# Fitting a minibinder to a helical face of the prenyltransferase alpha subunit

A binder at this site has to cover exposed tryptophan, tyrosine and leucine side chains while accommodating the charged and polar groups among them. Burying the greasy parts is generally favorable, but a polar group that loses its water needs another partner. The surface belongs to the alpha subunit shared by protein farnesyltransferase and geranylgeranyltransferase type-1.

Target sequence: MVDQNQEHKSDSPDLYDTADVFNYVLYRDRPEWKDVQPIAQDDGPARVVQIAYSTKFSDVYDYFRAVLKSGEKSLRALSLVTDAITLNPANYTVWIYRLEIVKHLKADLHNELDYISNVIREFTKNYQVWQYRKTIVEMLNDPSGELEFTADILDMDSKNYHAWQYRQWVLTTFRSYNNS

Starting 65-residue minibinder: DDNLKPRTRRWIRLFDAYAEAFLRGDTGRQDQLLEDFLAEPGVDDDDVEFAAYVARSFAELAARQ

Co-folded model of the target and the binder:
């Protein structure tokens, strides 16, 4: 099922009602996650009223806190972190933990570069996504696709400071690299 | 590169050439590249400020080397 593009705030109001509109299942309702005890955020009395997408956000981050505490570095943890990033790409801790998982699993860094490329196209002005790309390219020690990638971003957003700074970093760090 | 908007291509051409001049220490070329670009028709105050910001970022990188 594809995500609906309707103009109302309850995009996931019936996640547990199988009405064929949404097929998303909260982590707490996934049998393959039953071994994990989610950890709620301790906000004290300042909690505000939750809305429908706030429920999905809380569910994902409750499980992220549990995985972070246990230190689990698995494929399912990588999928969870991917969801957490989509919900909040500014979360510094989620990005650090993603990198730890990627290193532990010895994941293919070219696949990780493709992943971060897609994330950057969605969140082009987010500081964390550009720093993560830099880290992956440093680990690869291979800038060969970076001039083309940054040119594409700059064509979409010509005054993107992150893209210009990243391109400058590529050009100045990899001095023997030809523009080809 | 081949499907880039003309404005995008011009800015990239400028700052790629600027980076090359920077790596050679050719400050005269850097100054000329900026002067020529900023004198072109259609360059507004936001463009001037942004180009200066991008140029300054090169100087910050040099200070670490």
């Amino acid at each position: 099922m594809v995500d609906q593009n309707q103009e109302h705030k309850s995009d996931s109001p019936d996640l547990y009602d199988t009405a064929d509109v949404f097929n998303y299942v909260l982590y707490r309702d996934r049998p393959e996650w039953k071994d994990v005890q989610p950890i709620a955020q301790d906000d004290g009395p300042a909690r505000v009223v939750q809305i429908a997408y706030s429920t999905k956000f809380s569910d994902v981050y409750d499980y992220f806190r549990a995985v972070l505490k246990s230190g689990e570095k698995s494929l399912r943890a990588l999928s969870l972190v991917t969801d957490a990033i989509t919900l909040n790409p500014a979360n510094y801790t989620v990005w650090i933990y993603r990198l730890e998982i990627v290193k532990h699993l010895k994941a293919d860094l070219h696949n990780e570069l493709d992943y971060i490329s897609n994330v950057i196209r969605e969140f082009t002005k987010n500081y964390q996504v550009w720093q993560y790309r830099k880290t992956i390219v440093e680990m690869l020690n291979d800038p060969s696709g970076e001039l083309e990638f940054t040119a594409d971003i700059l064509d979409m957003d010509s005054k993107n400071y992150h893209a210009w700074q990243y391109r400058q970093w590529v050009l100045t760090t990899f001095r023997s690299y030809n523009n080809s | 590169d081949d499907n880039l908007k003309p404005r995008t291509r011009r800015w990239i051409r400028l700052f790629d050439a600027y980076a090359e001049a920077f790596l050679r220490g050719d400050t005269g070329r850097q100054d000329q590249l900026l002067e020529d670009f900023l004198a072109e028709p259609g360059v507004d105050d936001d463009d001037v400020e942004f180009a200066a910001y991008v140029a300054r970022s090169f100087a910050e990188l040099a200070a670490r080397q």

Every structure and binding outcome here was computed, and none was measured.

The starting binder met the target with its first and third helices and a loop near its N-terminus. Each mutant was made from the best design up to that point, the current lead, and compared with it. All edits were in the binder, and residues numbered above 65 belong to the target.

## Leu61 to Tyr

Leu61, in the binder's third helix, lay against the target's Gln168 and Thr172. With tyrosine there, predicted binding was about the same, and the edit was dropped. The ring met Trp169 instead, so one patch of contact probably paid for the loss of another.

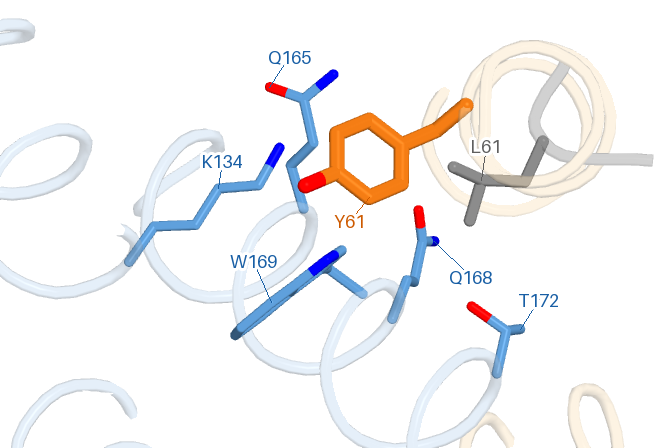
Leu61 to Tyr, with the old side chain gray, the new one orange and target residues, including Gln168, Trp169 and Thr172, blue. In every panel, a dashed line is a polar contact in that particular model; the text follows the consensus of the predictions, so the two can differ.

## Phe22 to Leu

Phe22, in the first helix, rested on the target's Thr172. The leucine mutant ranked level with the current lead, which stayed in place. Leucine only grazed Gln168, and Leu61 left Thr172, but new contacts elsewhere, including Asp16 with Leu171 and Ser57 with Tyr161, may have compensated.

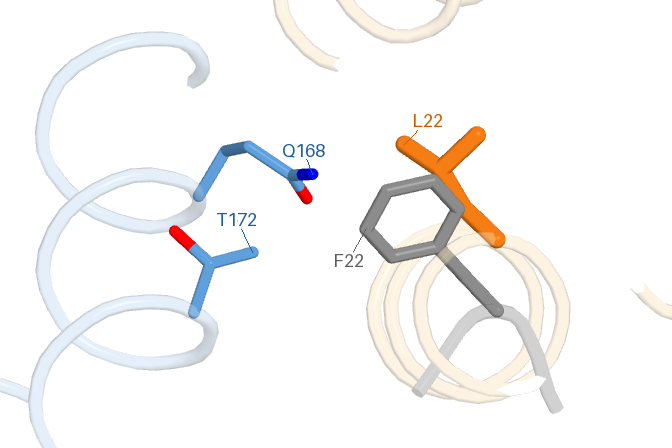
Phe22 to Leu, beside the target's Gln168 and Thr172.

## Val54 to Asn

Val54, in the third helix, touched the target's Trp164. Computed binding went up when it became asparagine, and this mutant became the current lead. Asn54 still met Trp164, and its backbone now hydrogen-bonded to Gln168, although Arg7 lost its bond to Ser158. Because the new bond came from the main chain, the gain may have reflected how the helix sat more than any pairing of the side-chain amide.

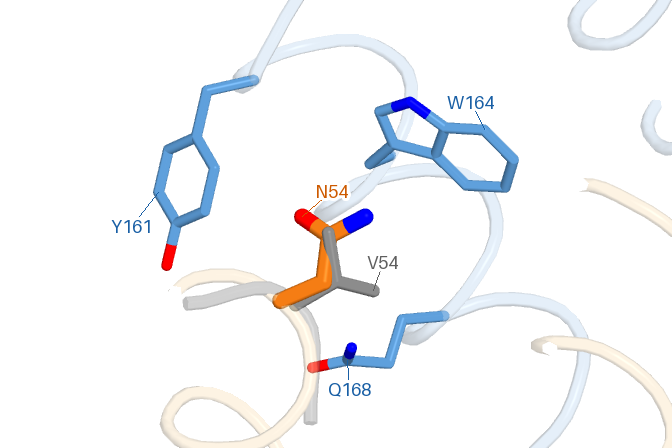
Val54 to Asn, with the target's Tyr161, Trp164 and Gln168.

## Glu20 to Asp

Glu20, in the first helix, had no consistent partner on the target. Shortening it to aspartate left the ranking essentially unchanged, so glutamate stayed. Asp20 did form a salt bridge with Arg175, but an exposed ion pair often does little more than repay its desolvation, as may have happened here.

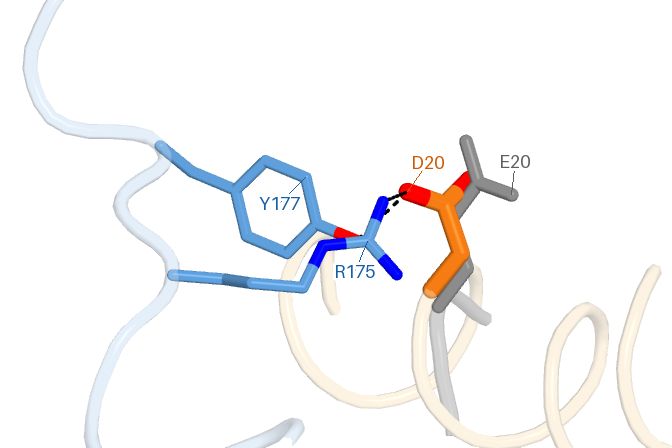
Glu20 to Asp, with the target's Arg175 and Tyr177.

## Ala19 to Trp

Ala19, in the first helix, put its methyl group against the target's Leu171. Tryptophan brought a predicted loss and was discarded. It spread across Gln168, Leu171 and Thr172, hydrogen-bonding to Thr172 and the Gln168 backbone. Meanwhile, the binder's Phe22 and Leu61 both lost Thr172, suggesting that the indole made its contacts by crowding out its neighbors.

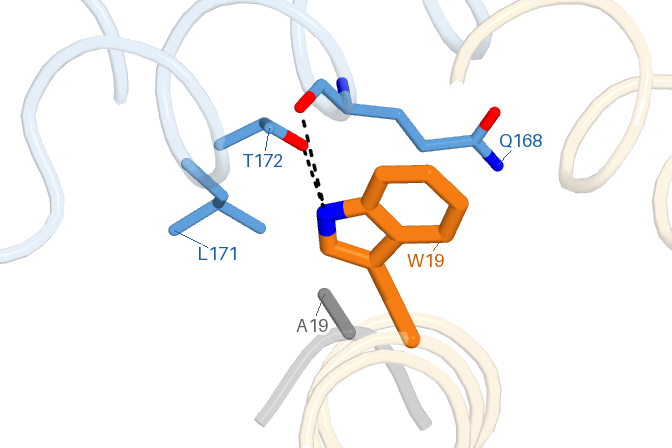
Ala19 to Trp, beside the target's Gln168, Leu171 and Thr172.

## Phe22 to Gln

Phe22, still against the target's Thr172, was next replaced with glutamine. This mutant ranked worse and was set aside. Gln22 scarcely reached Gln168, and Leu61 slipped off Thr172. Leucine had lost the same contacts without penalty in the starting design, so the cost may have come from glutamine's polarity or the lack of compensating contacts.

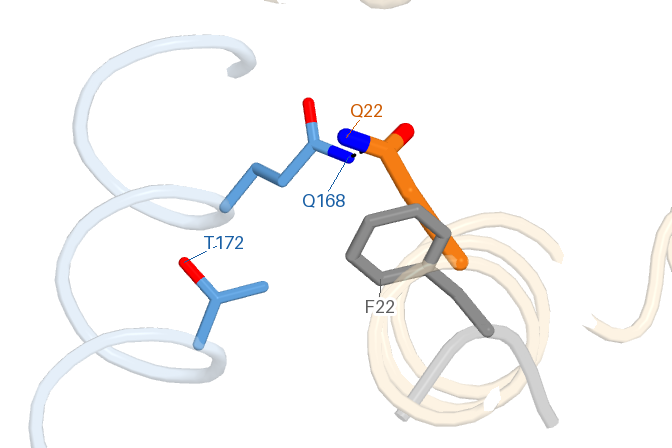
Phe22 to Gln, with the target's Gln168 and Thr172.

## Thr8 to Lys

Thr8, early in the first helix, sat against the target's Leu154 and Asp155 and hydrogen-bonded to the latter. Lysine made predicted binding far weaker, and threonine was retained. Lys8 touched Asp155 and Ser158 and bonded to the Asp155 backbone, but in the preceding loop Leu4 lost Ala151 and Asp155, and Lys5 lost its main-chain bond to Asp155. The long side chain probably pried the loop away, which a new salt bridge from Arg9 to Asp155 did not offset.

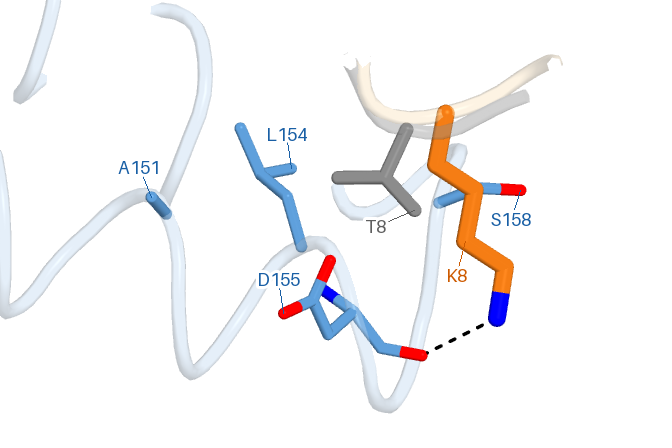
Thr8 to Lys, among the target's Ala151, Leu154, Asp155 and Ser158.

## Phe50 to Asp

Phe50, in the third helix, contacted the target's Lys159 and Trp164. Aspartate there caused a large predicted loss and was not kept. Asp50 stayed against Lys159 but no longer reached Trp164. The likely cost was trading aromatic contact for a carboxylate beside a nonpolar surface, even with a lysine nearby.

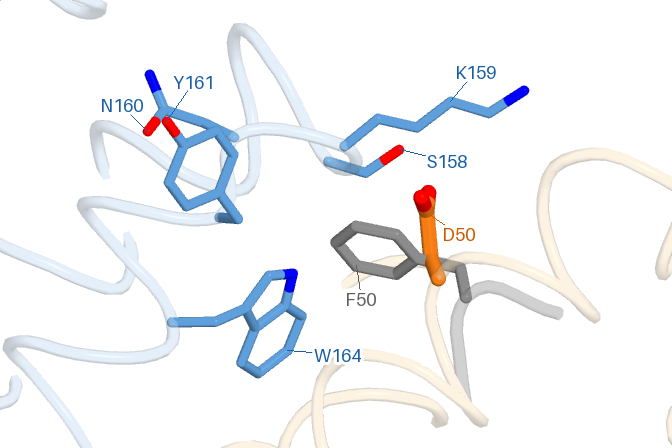
Phe50 to Asp, with target residues including Lys159, Tyr161 and Trp164.

## Ala19 to Ser

Ala19, against the target's Leu171, was this time changed to serine. By the model, the mutant was more likely to bind, and it became the current lead, carrying Asn54 with it.

Ser19 kept the Leu171 contact and showed no hydrogen bond to the target. Elsewhere, Ile12 and Phe15 reached Arg167 and Trp11 reached Ser158, while Asp47 and Phe50 lost Lys159 and Asn54 lost Trp164. A small side chain may have let the first helix settle as tryptophan could not, but the local contacts did not explain serine's advantage over alanine.

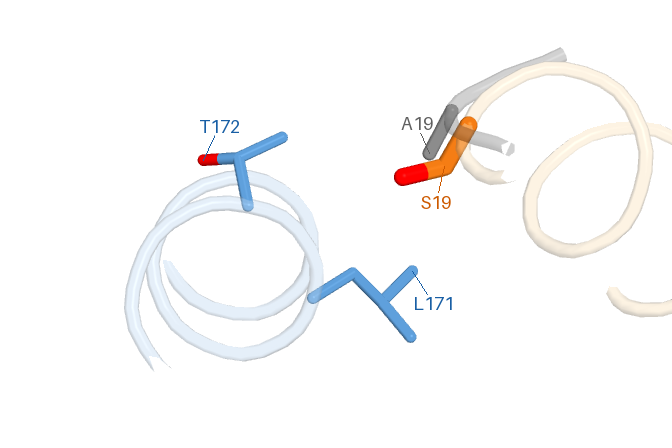
Ala19 to Ser, beside the target's Leu171 and Thr172.

## Phe22 to Gln with Ser19 present

Phe22 also touched the target's Thr172 in the new lead, and glutamine was tried again. Computed binding went down, so phenylalanine remained. Gln22 only brushed Gln168, the Arg167 and Ser158 contacts that had arrived with serine disappeared, and Asp47 and Phe50 returned to Lys159. A loss in both backgrounds strengthened the case for a hydrophobic residue here.

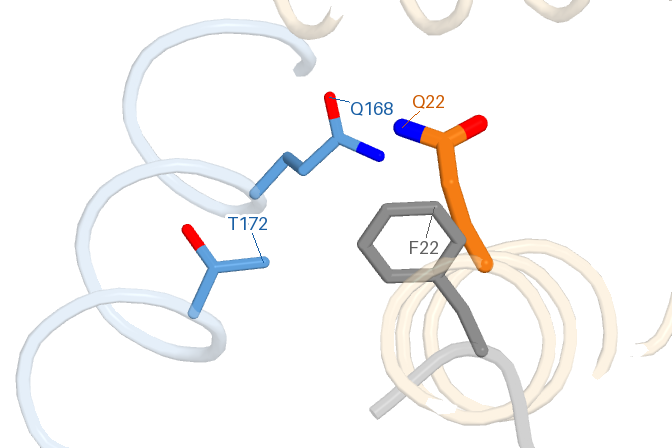
Phe22 to Gln, shown with Gln168 and Thr172 of the target.

## Asp46 to Glu

In the current lead, Asp46 of the third helix lay against the target's Lys159 and formed a salt bridge with it. Glutamate gave neither a predicted gain nor a loss and was not adopted. It preserved both interactions, presumably because the flexible lysine could accommodate the extra methylene.

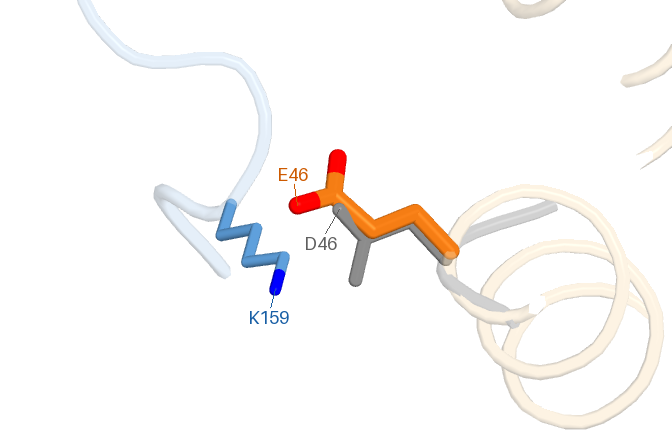
Asp46 to Glu, beside the target's Lys159.

## Asp46 to Leu

Changing Asp46 to leucine removed the charge that paired with the target's Lys159. The mutant ranked about the same, and the current lead stood. Leu46 hardly met Lys159, and Ile12 lost Arg167. Taken with the glutamate result, this suggested that the salt bridge contributed little.

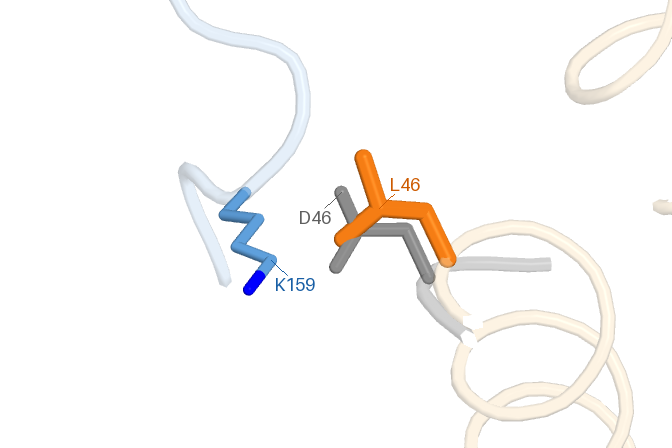
Asp46 to Leu, with the target's Lys159.

## Phe50 to Asp with Ser19 present

Phe50, now touching only Trp164 on the target, was again replaced with aspartate. Predicted binding was far weaker, and the edit was rejected. Asp50 made just a glancing contact with Lys159, and the first helix lost contacts too, including Thr8 with Leu154. Since Phe50 had already left Lys159 in this lead, its contact with Trp164 was probably what mattered.

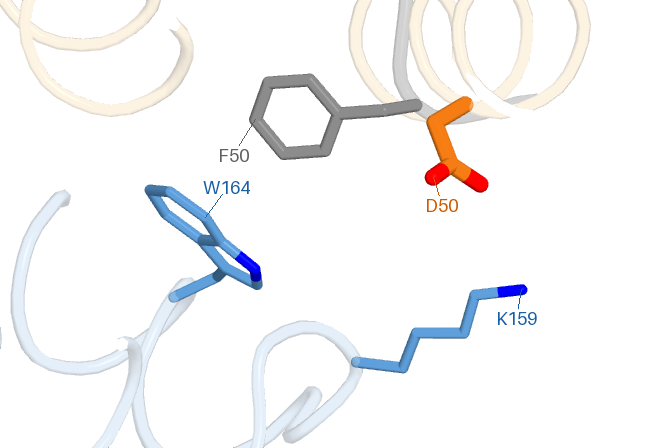
Phe50 to Asp, beside the target's Lys159 and Trp164.

## Lys5 to Leu

Lys5, in the N-terminal loop, lay along the target's Asp155, bonding to it through its own backbone and to the Asp155 backbone through its side chain. Computed binding held steady with leucine, which was not carried forward. Leu5 kept the contact and the main-chain bond, so the side-chain bond appeared dispensable.

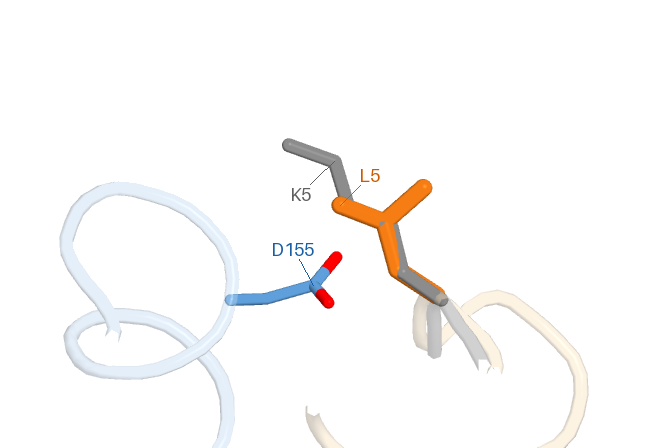
Lys5 to Leu, with the target's Asp155.

## Lys5 to Arg

The same Lys5, bonded to the target's Asp155, was then changed to arginine. The ranking hardly moved, and lysine stayed. Arg5 kept the existing interactions and added a salt bridge to Asp155, while Ile12 lost Arg167. Lysine, leucine and arginine all made the main-chain bond, which may be why they fared alike.

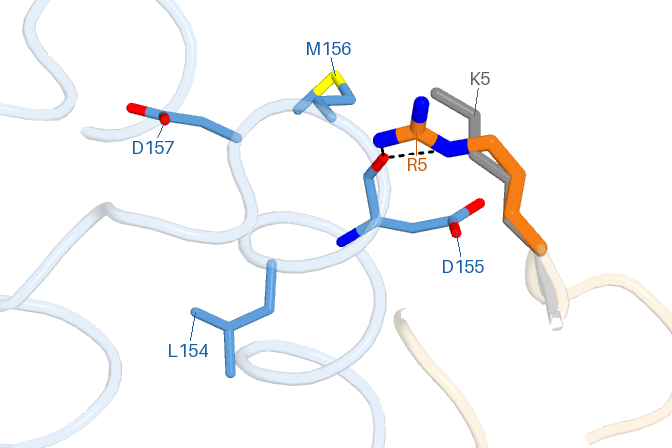
Lys5 to Arg, alongside the target's Leu154, Asp155, Met156 and Asp157.

## Tyr53 to Phe

Tyr53, in the third helix, leaned on the target's Tyr161 and Trp164 and hydrogen-bonded to Gln165. Removing its hydroxyl to give phenylalanine left predicted binding much as it was, and the current lead was retained. Phe53 kept both aromatic partners without the bond, while Phe22 lost Thr172 and Glu49 lost its salt bridge to Lys159. The hydroxyl seemed to add little.

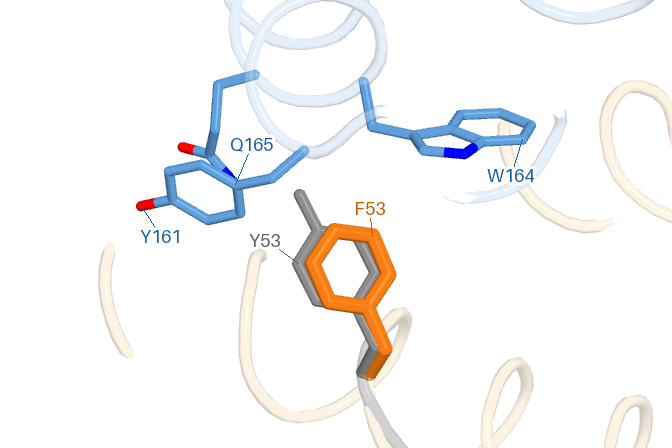
Tyr53 to Phe, among the target's Tyr161, Trp164 and Gln165.

## The design with Val54 to Asn and Ala19 to Ser

The best design overall carried these two edits and ranked far better than the start, with a confidently predicted interface.

Final sequence: DDNLKPRTRRWIRLFDAYSEAFLRGDTGRQDQLLEDFLAEPGVDDDDVEFAAYNARSFAELAARQ

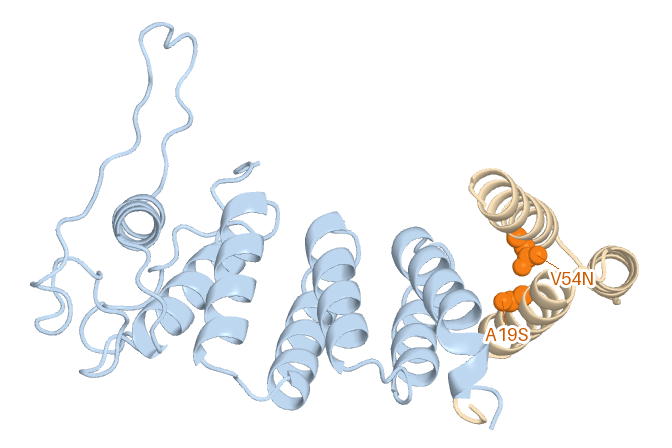
The final complex, with the target pale blue, the binder pale orange and the side chains from Val54 to Asn and Ala19 to Ser as orange spheres.

## What this target wants from a binder

The predictions favored hydrophobic cover over the target's Trp164, supplied by the binder's Trp11, Ile12, Phe15, Phe50 and Tyr53. Phenylalanine was strongly preferred to aspartate at 50, either phenylalanine or tyrosine served at 53, and the others were never edited. Beside the target's Asp155, they favored a compact, hydrogen-bonding threonine at 8, with the preceding loop lying close. Near Leu171 and Thr172, they favored a small residue at 19, serine being the best tried, and a hydrophobic one at 22. Asparagine ranked above valine at 54, perhaps indirectly, since it was not among the final contacts.

The predictions argued against lysine at 8, tryptophan's bulk at 19, a polar amide at 22 and a carboxylate at 50. Adding or removing salt bridges at 5, 20 and 46 made little computed difference, so close fit and nonpolar contact appeared to count for more than extra charge pairs.